# Mutating a nanobody against Thermobacillus glutaredoxin

The surface that this nanobody covers on Thermobacillus glutaredoxin combines one face of a helix with neighbouring loops. Acidic and basic side chains lie there alongside a group of hydrophobic ones.

Target sequence: MKLYTKTVCPRCLWIKSEVRRSGREVEIVDIDKEESARERLITAGVRTVPALEADGRFWTDPEAMLAKLGGGHG

Starting nanobody: QVQLVESGGGLVQAGDSLRVSCAGSGFTFRYYVMGWFRQAPGKEREFVASIYSDGSTYYADSVRGRFTISRDNAESMMYLQMNSLKPEDTAVYYCAAIDEFDGGYTRAGAYEYWGQGTQVTVSS

Backbone model:
């Protein structure tokens, strides 16, 4: 999984905390520092951060992102 | 170094048209929502129009149908065509930019970069 953020992103703080709490392996990328990451969001039609990429899809709704982080535990 | 430079302001008569321009540099223009704001003496800065990186537009009700915002991402330019000008349109017009991922496109406080403004004066 990959979490897309910006260098200054108050909205990103809560989801970064949830990623740490989850213990899941999540790559965190800063679209202000990684141009290719920004271009990937634009190509996918995603125009907001935070955005979570999982299973080839993008999730921007807070409840959906939390579900992806907490999912998979049977 | 980010710079936004407005030009094209002037004195016109009511009913006239005027086109103002904004040149952007020091940032990746196509990543930004560009906006026009205006401020009359003694009044708060008010939203006029914004244009997204994909060309989608939004206008204040007071200018809808009279003003047209446009952009040229290849030349890092934004424009405001102002038709049917009224004395009430008299103001300093400001170019502004906000990263499209930051939101808040109609609120002046959300915009990160600002030009110095260009005076538009509409006489009756």

Residues are numbered sequentially along each chain, without an antibody numbering scheme, and mutations always refer to the binder. All structures and changes in binding are computed, and none is measured.

At the outset, the binder's CDR1 loop meets the helix through Arg30 and Tyr31. In CDR2, Asp54 pairs with the target's Arg47. CDR3 contributes the acidic Asp99, Glu100 and Asp102, together with Phe101, which lies among the target's Ile31, Leu41, Ile42, Val46 and Val49. Each candidate is built on the best design so far.

## Candidate 1

With Tyr31 to Leu and Ser53 to Leu, the complex is predicted to be far weaker than the starting one. Tyr31 originally hydrogen bonds to the target's Glu35 and Glu39 and rests against Arg38 and Ile42, while Ser53 makes no lasting contact. Leucine cannot supply those hydrogen bonds, but the variant has no reliable placement and neither mutation is isolated.

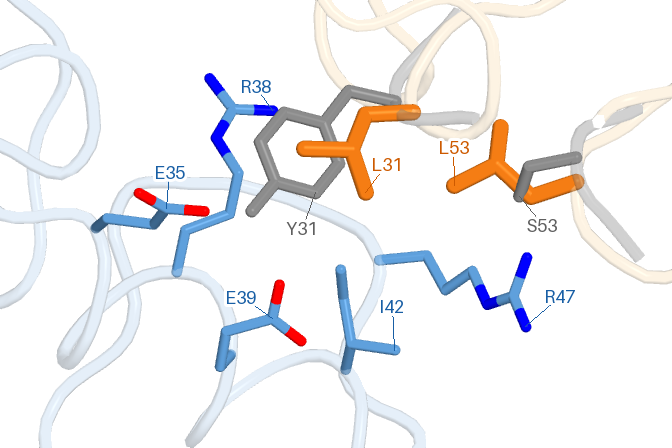
Tyr31 to Leu and Ser53 to Leu, overlaid on the earlier pose near target Glu35, Glu39 and Arg47, with old side chains gray, new ones orange and target residues blue. These views use one predicted model apiece and draw its polar contacts as dashes; the discussion ignores those that don't recur across predictions.

## Candidate 2

The variant carrying Tyr31 to Phe and Phe101 to Trp is set against the starting design, and its predicted binding is far inferior. Its position on the target is uncertain. Phenylalanine lacks the hydroxyl that tyrosine offers the target's glutamates, and tryptophan may be too bulky for the hydrophobic site around Leu41. Either could be responsible.

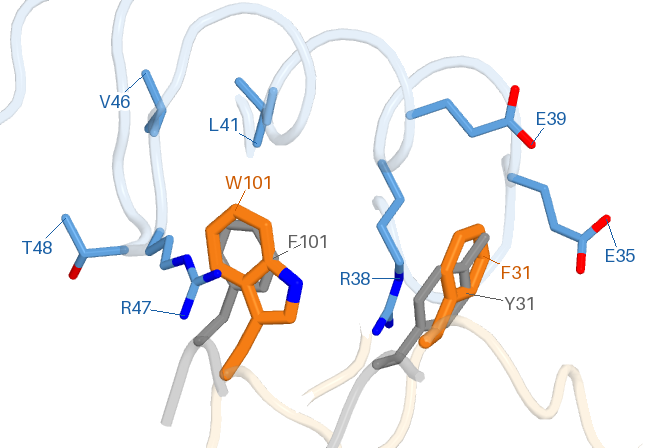
Phe101 to Trp and Tyr31 to Phe, with target Glu35, Glu39, Leu41 and Val46.

## Candidate 3

According to the prediction, combining Tyr31 to Asn, Ser53 to Thr and Glu100 to Ile makes binding worse. Asparagine is polar but offers the helix little surface, and isoleucine cannot reproduce the salt bridge from Glu100 to the target's Arg47. Without a dependable model of the complex, these remain possible causes only.

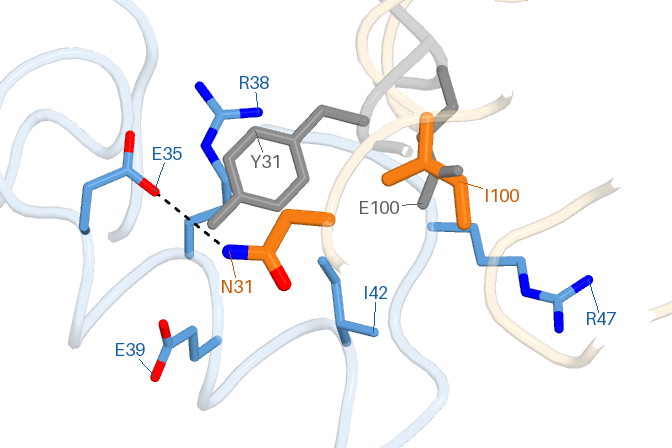
Tyr31 to Asn and Glu100 to Ile, with target Glu35, Glu39 and Arg47.

## Candidate 4

With Arg30 to His, Asp54 to Lys and Asp99 to Gln introduced, predicted affinity falls. All three original residues form salt bridges with the target: Arg30 with Glu39, Asp54 with Arg47, and Asp99 with Lys6 and Arg38. No clear binding arrangement emerges, plausibly because charges are removed or reversed on a surface that complements them.

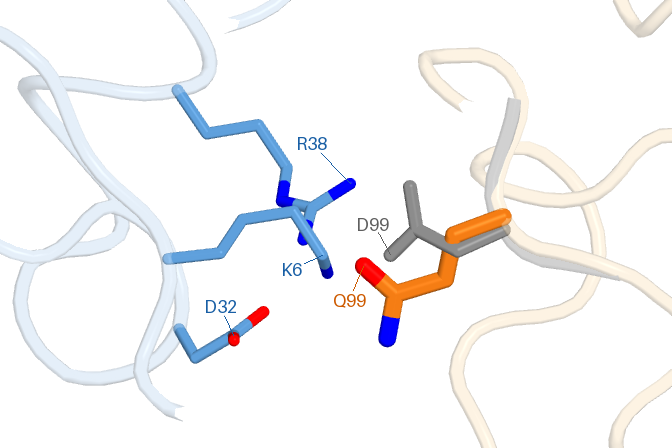
Asp99 to Gln, overlaid on the earlier pose beside target Lys6, Asp32 and Arg38.

## Candidate 5

The Tyr58 to Arg variant is expected to bind about as tightly as the starting design. Neither side chain at this CDR2 position touches the target consistently, which may explain why the added charge matters little. The mutation is not retained here.

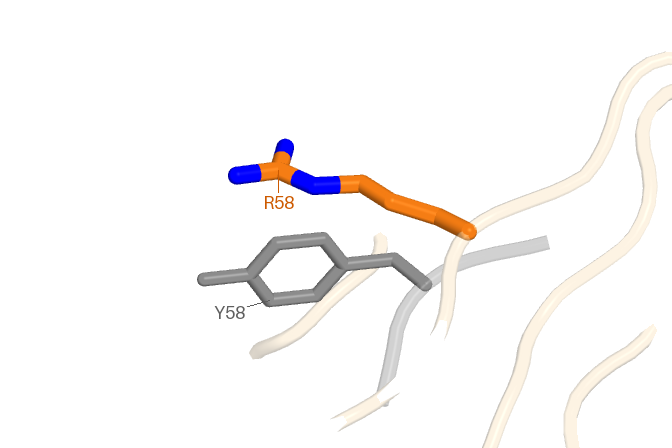
Tyr58 to Arg, with no target residue close enough to be drawn.

## Candidate 6

When Tyr31 to Trp, Thr57 to Ala and Glu100 to Gln are tested together, predicted binding is superior, and all three are carried forward. Trp31 lies against the target's Glu35 and Arg38 and keeps a hydrogen bond to Glu39. Its indole, like tyrosine, combines a broad ring with a hydrogen bond donor.

Gln100 gives up the salt bridge and only grazes the target's Ile42, Val46 and Arg47, while the binder's Tyr58 gains a hydrogen bond to Arg47. Position 57 stays out of contact. The improvement cannot be assigned to any one mutation.

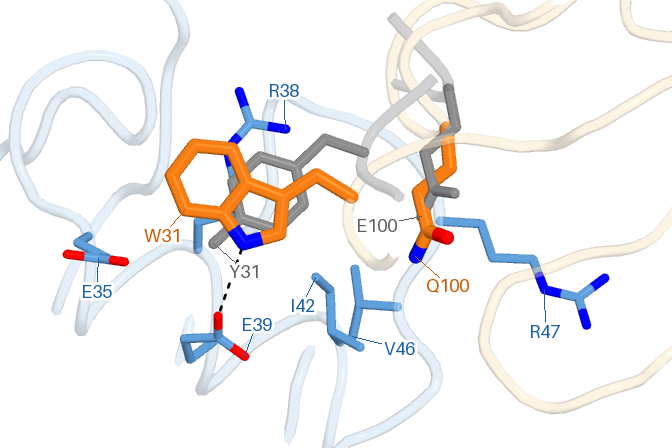
Tyr31 to Trp and Glu100 to Gln, with target Glu35, Arg38, Glu39 and Arg47.

## Candidate 7

The variant with Trp31 to Asp, Tyr52 to Ala and Ala57 to Thr is predicted to bind far worse than the best design so far. It cannot be placed with confidence. Aspartate would bring negative charge near the target's Glu35 and Glu39, and alanine removes the ring that Tyr52 rests against Arg47. Both could contribute.

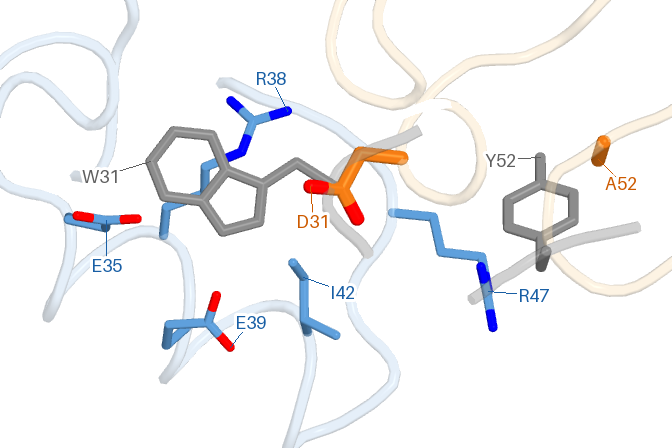
Trp31 to Asp and Tyr52 to Ala, with target Glu35, Glu39 and Arg47.

## Candidate 8

With Arg30 to His, Ser56 to Tyr and Asp99 to Ala, predicted affinity holds roughly steady, and the set is not kept. His30 replaces salt bridges to the target's Glu35 and Glu39 with a hydrogen bond to Glu39. Tyr56 leans against Arg47, where serine made a hydrogen bond. Ala99 loses the bridges to Lys6 and Arg38 but also ends the proximity of like charges at the target's Asp32.

The binder's Gln100 gains contact with Ile42 and hydrogen bonds to Arg38 and the Val46 backbone. Gains and losses may therefore cancel.

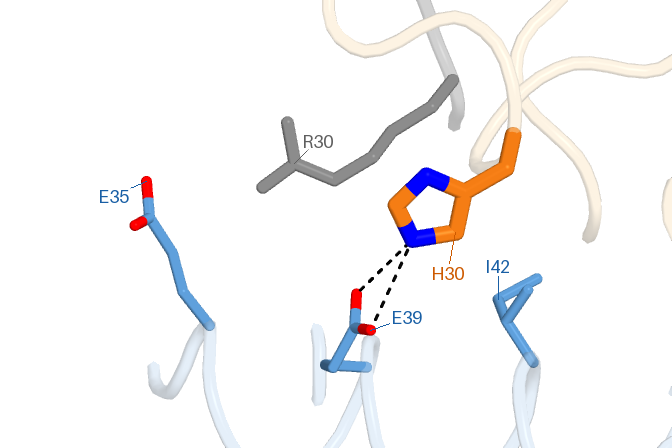
Arg30 to His, with target Glu35, Glu39 and Ile42.

## Candidate 9

The complex formed by the Asp99 to Asn variant is predicted to be far weaker, and its geometry is uncertain. Asparagine preserves the size of aspartate but lacks the charge that pairs with the target's Lys6 and Arg38. Charge cannot be the whole explanation, however, since alanine is tolerated among the mutations of candidate 8.

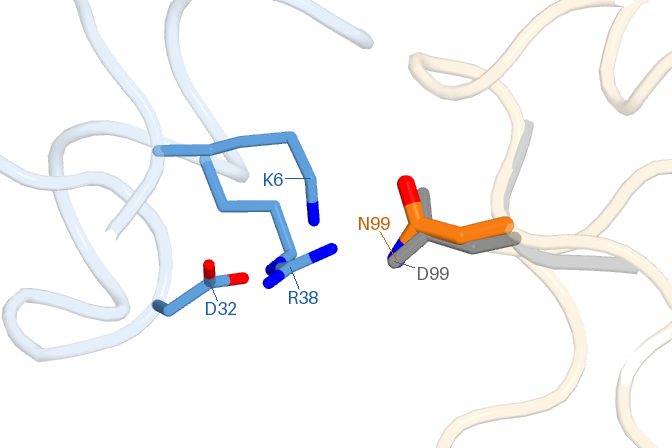
Asp99 to Asn, with target Lys6, Asp32 and Arg38.

## Candidate 10

Trp31 to Gln, Asp99 to Glu and Gln100 to Val together give predicted binding far inferior to that of the best design so far. Glutamine removes the ring lying against the target's helix, glutamate lengthens the acid facing Lys6 and Arg38, and valine replaces a lightly engaged polar side chain. No trustworthy arrangement is available to distinguish their effects.

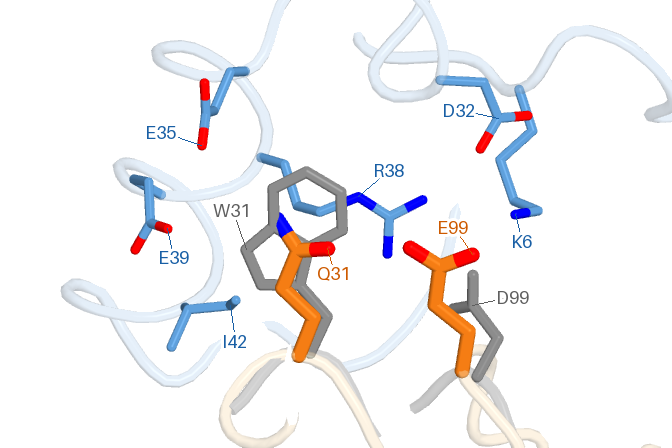
Trp31 to Gln and Asp99 to Glu, overlaid on the earlier pose near target Lys6, Glu35, Arg38 and Glu39.

## Candidate 11

According to the prediction, Tyr52 to Phe with Phe101 to Ile leaves binding about the same, and neither is retained. Phe52 still meets the target's Arg47, suggesting that the hydroxyl is dispensable. Ile101 stays among the target's Ile31, Leu41 and Ile42, losing Arg38 but reaching Val49, so an aliphatic group appears able to serve here. The binder's Asp102 trades its salt bridge with Lys6 for a backbone hydrogen bond with Arg47.

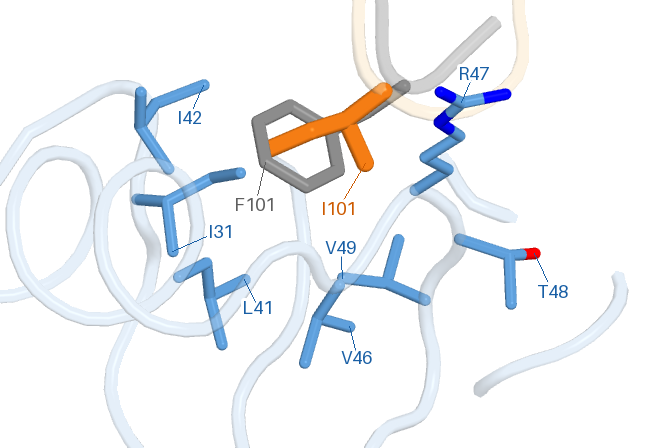
Phe101 to Ile, with target Ile31, Leu41, Ile42 and Val49.

## Candidate 12

With Ser56 to Gly and Asp99 to Thr introduced, computed affinity falls. Glycine gives up the hydrogen bond from serine to the target's Arg47. Threonine loses the salt bridges to Lys6 and Arg38 and merely brushes the latter, which the binder's Phe101 also stops contacting. This pair alone does not show which loss matters.

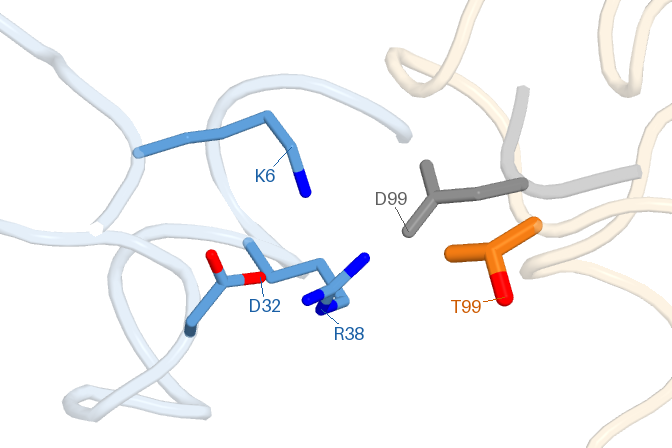
Asp99 to Thr, with target Lys6, Asp32 and Arg38.

## Candidate 13

The variant with Ser56 to Gly alone is predicted to bind more tightly and becomes the best design so far. Although the hydrogen bond to the target's Arg47 disappears, the binder's Gln100 gains one to the backbone of Val46. Glycine may let the loops settle more favorably. The result also implicates Thr99 in the decline of candidate 12.

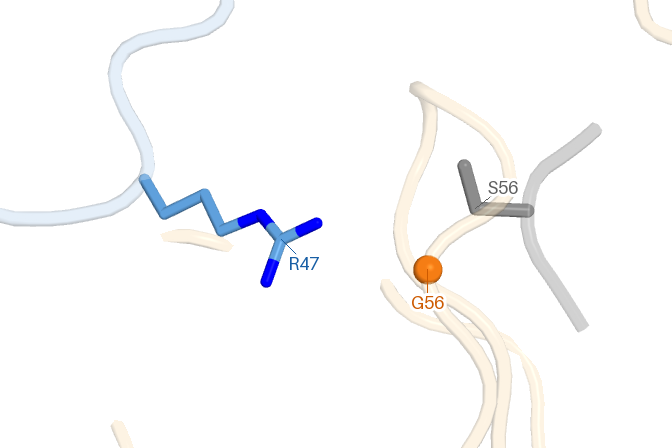
Ser56 to Gly, beside target Arg47.

## Candidate 14

Tyr58 to Arg and Tyr105 to His are tested together, and predicted binding is superior, so both are kept. Position 58 loses its hydrogen bond to the target's Arg47, and neither new side chain, in CDR2 or CDR3, makes a persistent contact. The binder's Gln100 now lies against Arg47 and Phe101 against Val46, suggesting an indirect effect. Arg58 is neutral in candidate 5, but the different background prevents crediting His105 alone.

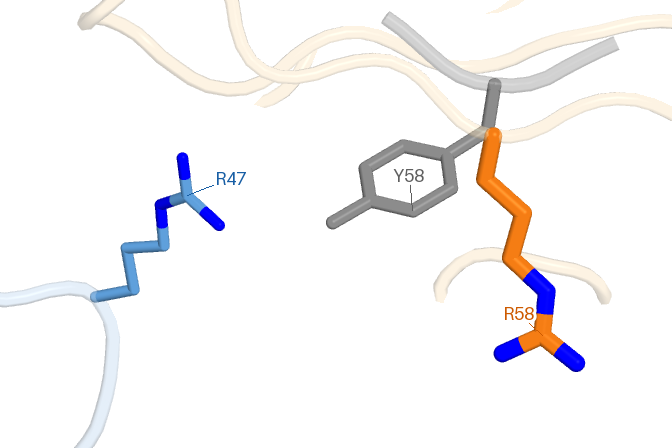
Tyr58 to Arg, beside target Arg47.

## Candidate 15

The variant carrying Asp54 to Gln and Phe101 to Gln is predicted to bind far worse, with no well-defined placement. The first mutation removes the charge paired with the target's Arg47. The second puts a polar amide where the phenyl ring meets the target's Ile31, Leu41, Ile42, Val46 and Val49, which probably compensate poorly for its lost hydration.

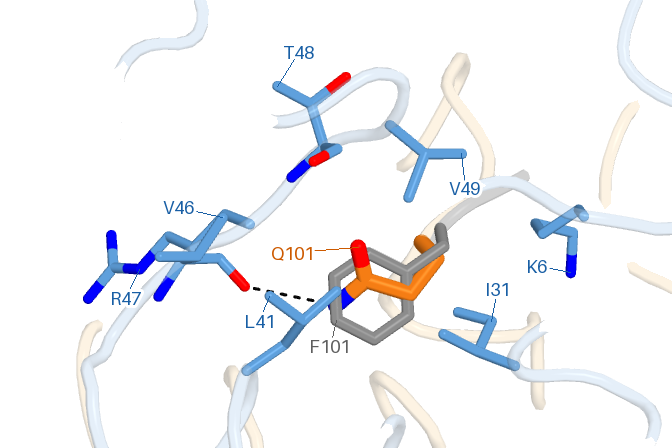
Phe101 to Gln, with target Ile31, Leu41, Val46 and Val49.

## Candidate 16

With Phe101 to Glu alone, predicted affinity falls steeply and the complex cannot be modelled reliably. Although the target's Lys6, Arg38 and Arg47 border this site, its lining is largely hydrophobic. Together with the isoleucine and glutamine variants, this suggests that position 101 needs a nonpolar side chain.

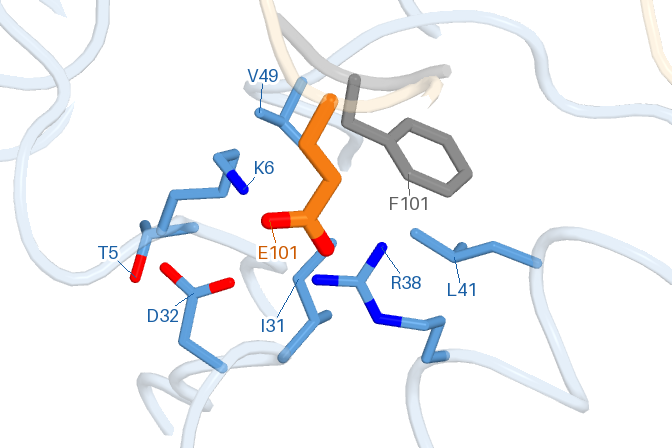
Phe101 to Glu, overlaid on the earlier pose among target Lys6, Ile31, Arg38 and Leu41.

## Candidate 17

With Tyr52 to Leu and Asp99 to Glu, the complex is expected to be far weaker. Leu52 still contacts the target's Arg47, and Glu99 retains the salt bridges to Lys6 and Arg38. Elsewhere, the binder's Trp31, Gln100 and Phe101 lose packing against Glu39, Arg47 and Arg38 respectively, although Gln100 gains Ile42. Altered shape may disturb the neighbours, but these contacts do not readily explain so large a decline.

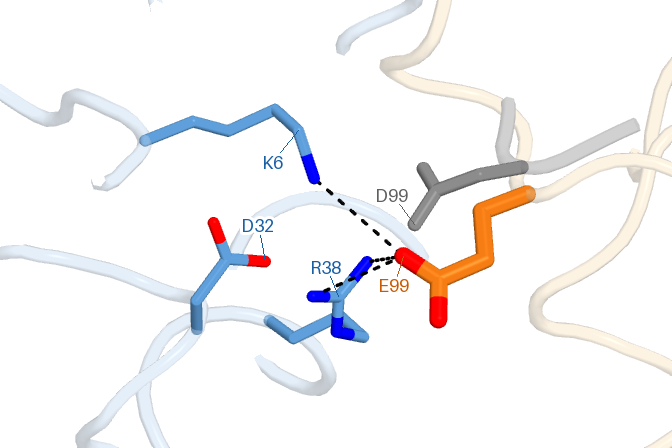
Asp99 to Glu, with target Lys6, Asp32 and Arg38.

## Candidate 18

The Tyr52 to Arg variant is set against the best design so far, and its predicted binding is inferior. Arginine still lies against the target's Arg47, but now brings two positive charges together, a likely source of repulsion. The binder's Gln100 and Phe101 also lose their contacts with the target's Val46.

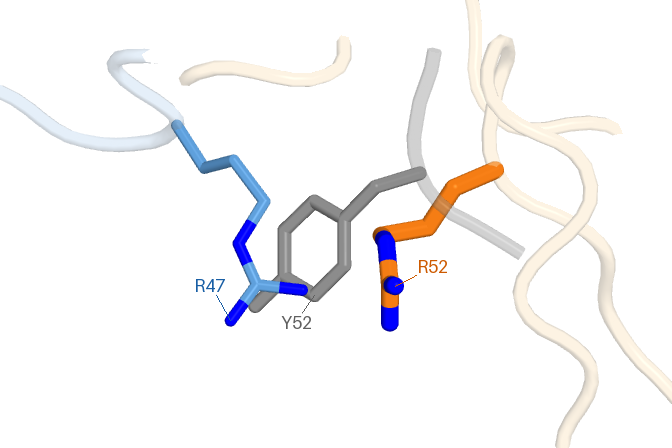
Tyr52 to Arg, beside target Arg47.

## Candidate 19

According to the prediction, the Asp54 to Ser variant binds worse. The salt bridge to the target's Arg47 gives way to a glancing contact, and the binder's Gln100 no longer rests against that arginine. The aspartate probably both attracts Arg47 and helps to position it.

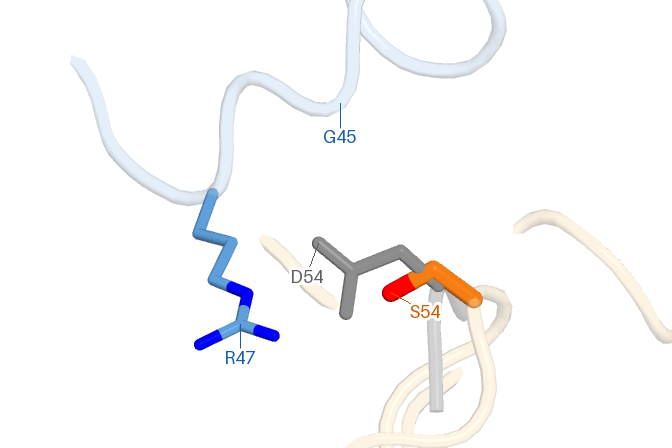
Asp54 to Ser, with target Gly45 and Arg47.

## The final design and what the target favors

Candidate 14 is the best design overall and is predicted to bind far better than the start, with a confidently modelled interface. It carries Tyr31 to Trp, Ser56 to Gly, Thr57 to Ala, Tyr58 to Arg, Glu100 to Gln and Tyr105 to His.

Final nanobody: QVQLVESGGGLVQAGDSLRVSCAGSGFTFRWYVMGWFRQAPGKEREFVASIYSDGGARYADSVRGRFTISRDNAESMMYLQMNSLKPEDTAVYYCAAIDQFDGGHTRAGAYEYWGQGTQVTVSS

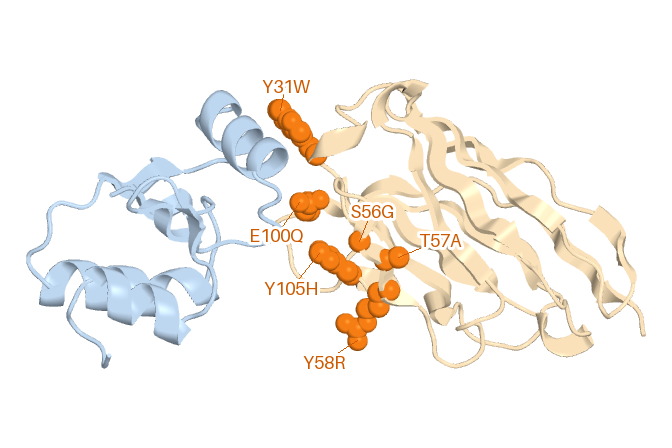
The final complex, with the target pale blue, the binder pale orange and side chains that differ from the start shown as orange spheres.

The predictions favor a hydrophobic anchor at binder position 101, either phenylalanine or possibly isoleucine, among the target's Ile31, Leu41, Ile42 and Val49. Against the helix they favor an aromatic hydrogen bond donor at position 31, although that position is never varied alone. Arg30 beside it pairs with the target's Glu39.

Around the target's Arg47, the favored arrangement is an aromatic ring at 52, aspartate at 54, glycine at 56 and a neutral glutamine at 100. Aspartate is the safest choice at 99, where it bridges the target's Lys6 and Arg38, with Asp102 also meeting Lys6. The predictions argue against polar or charged groups at 101, positive charge at 52, an uncharged residue at 54, and even the seemingly conservative exchange of Asp99 for asparagine.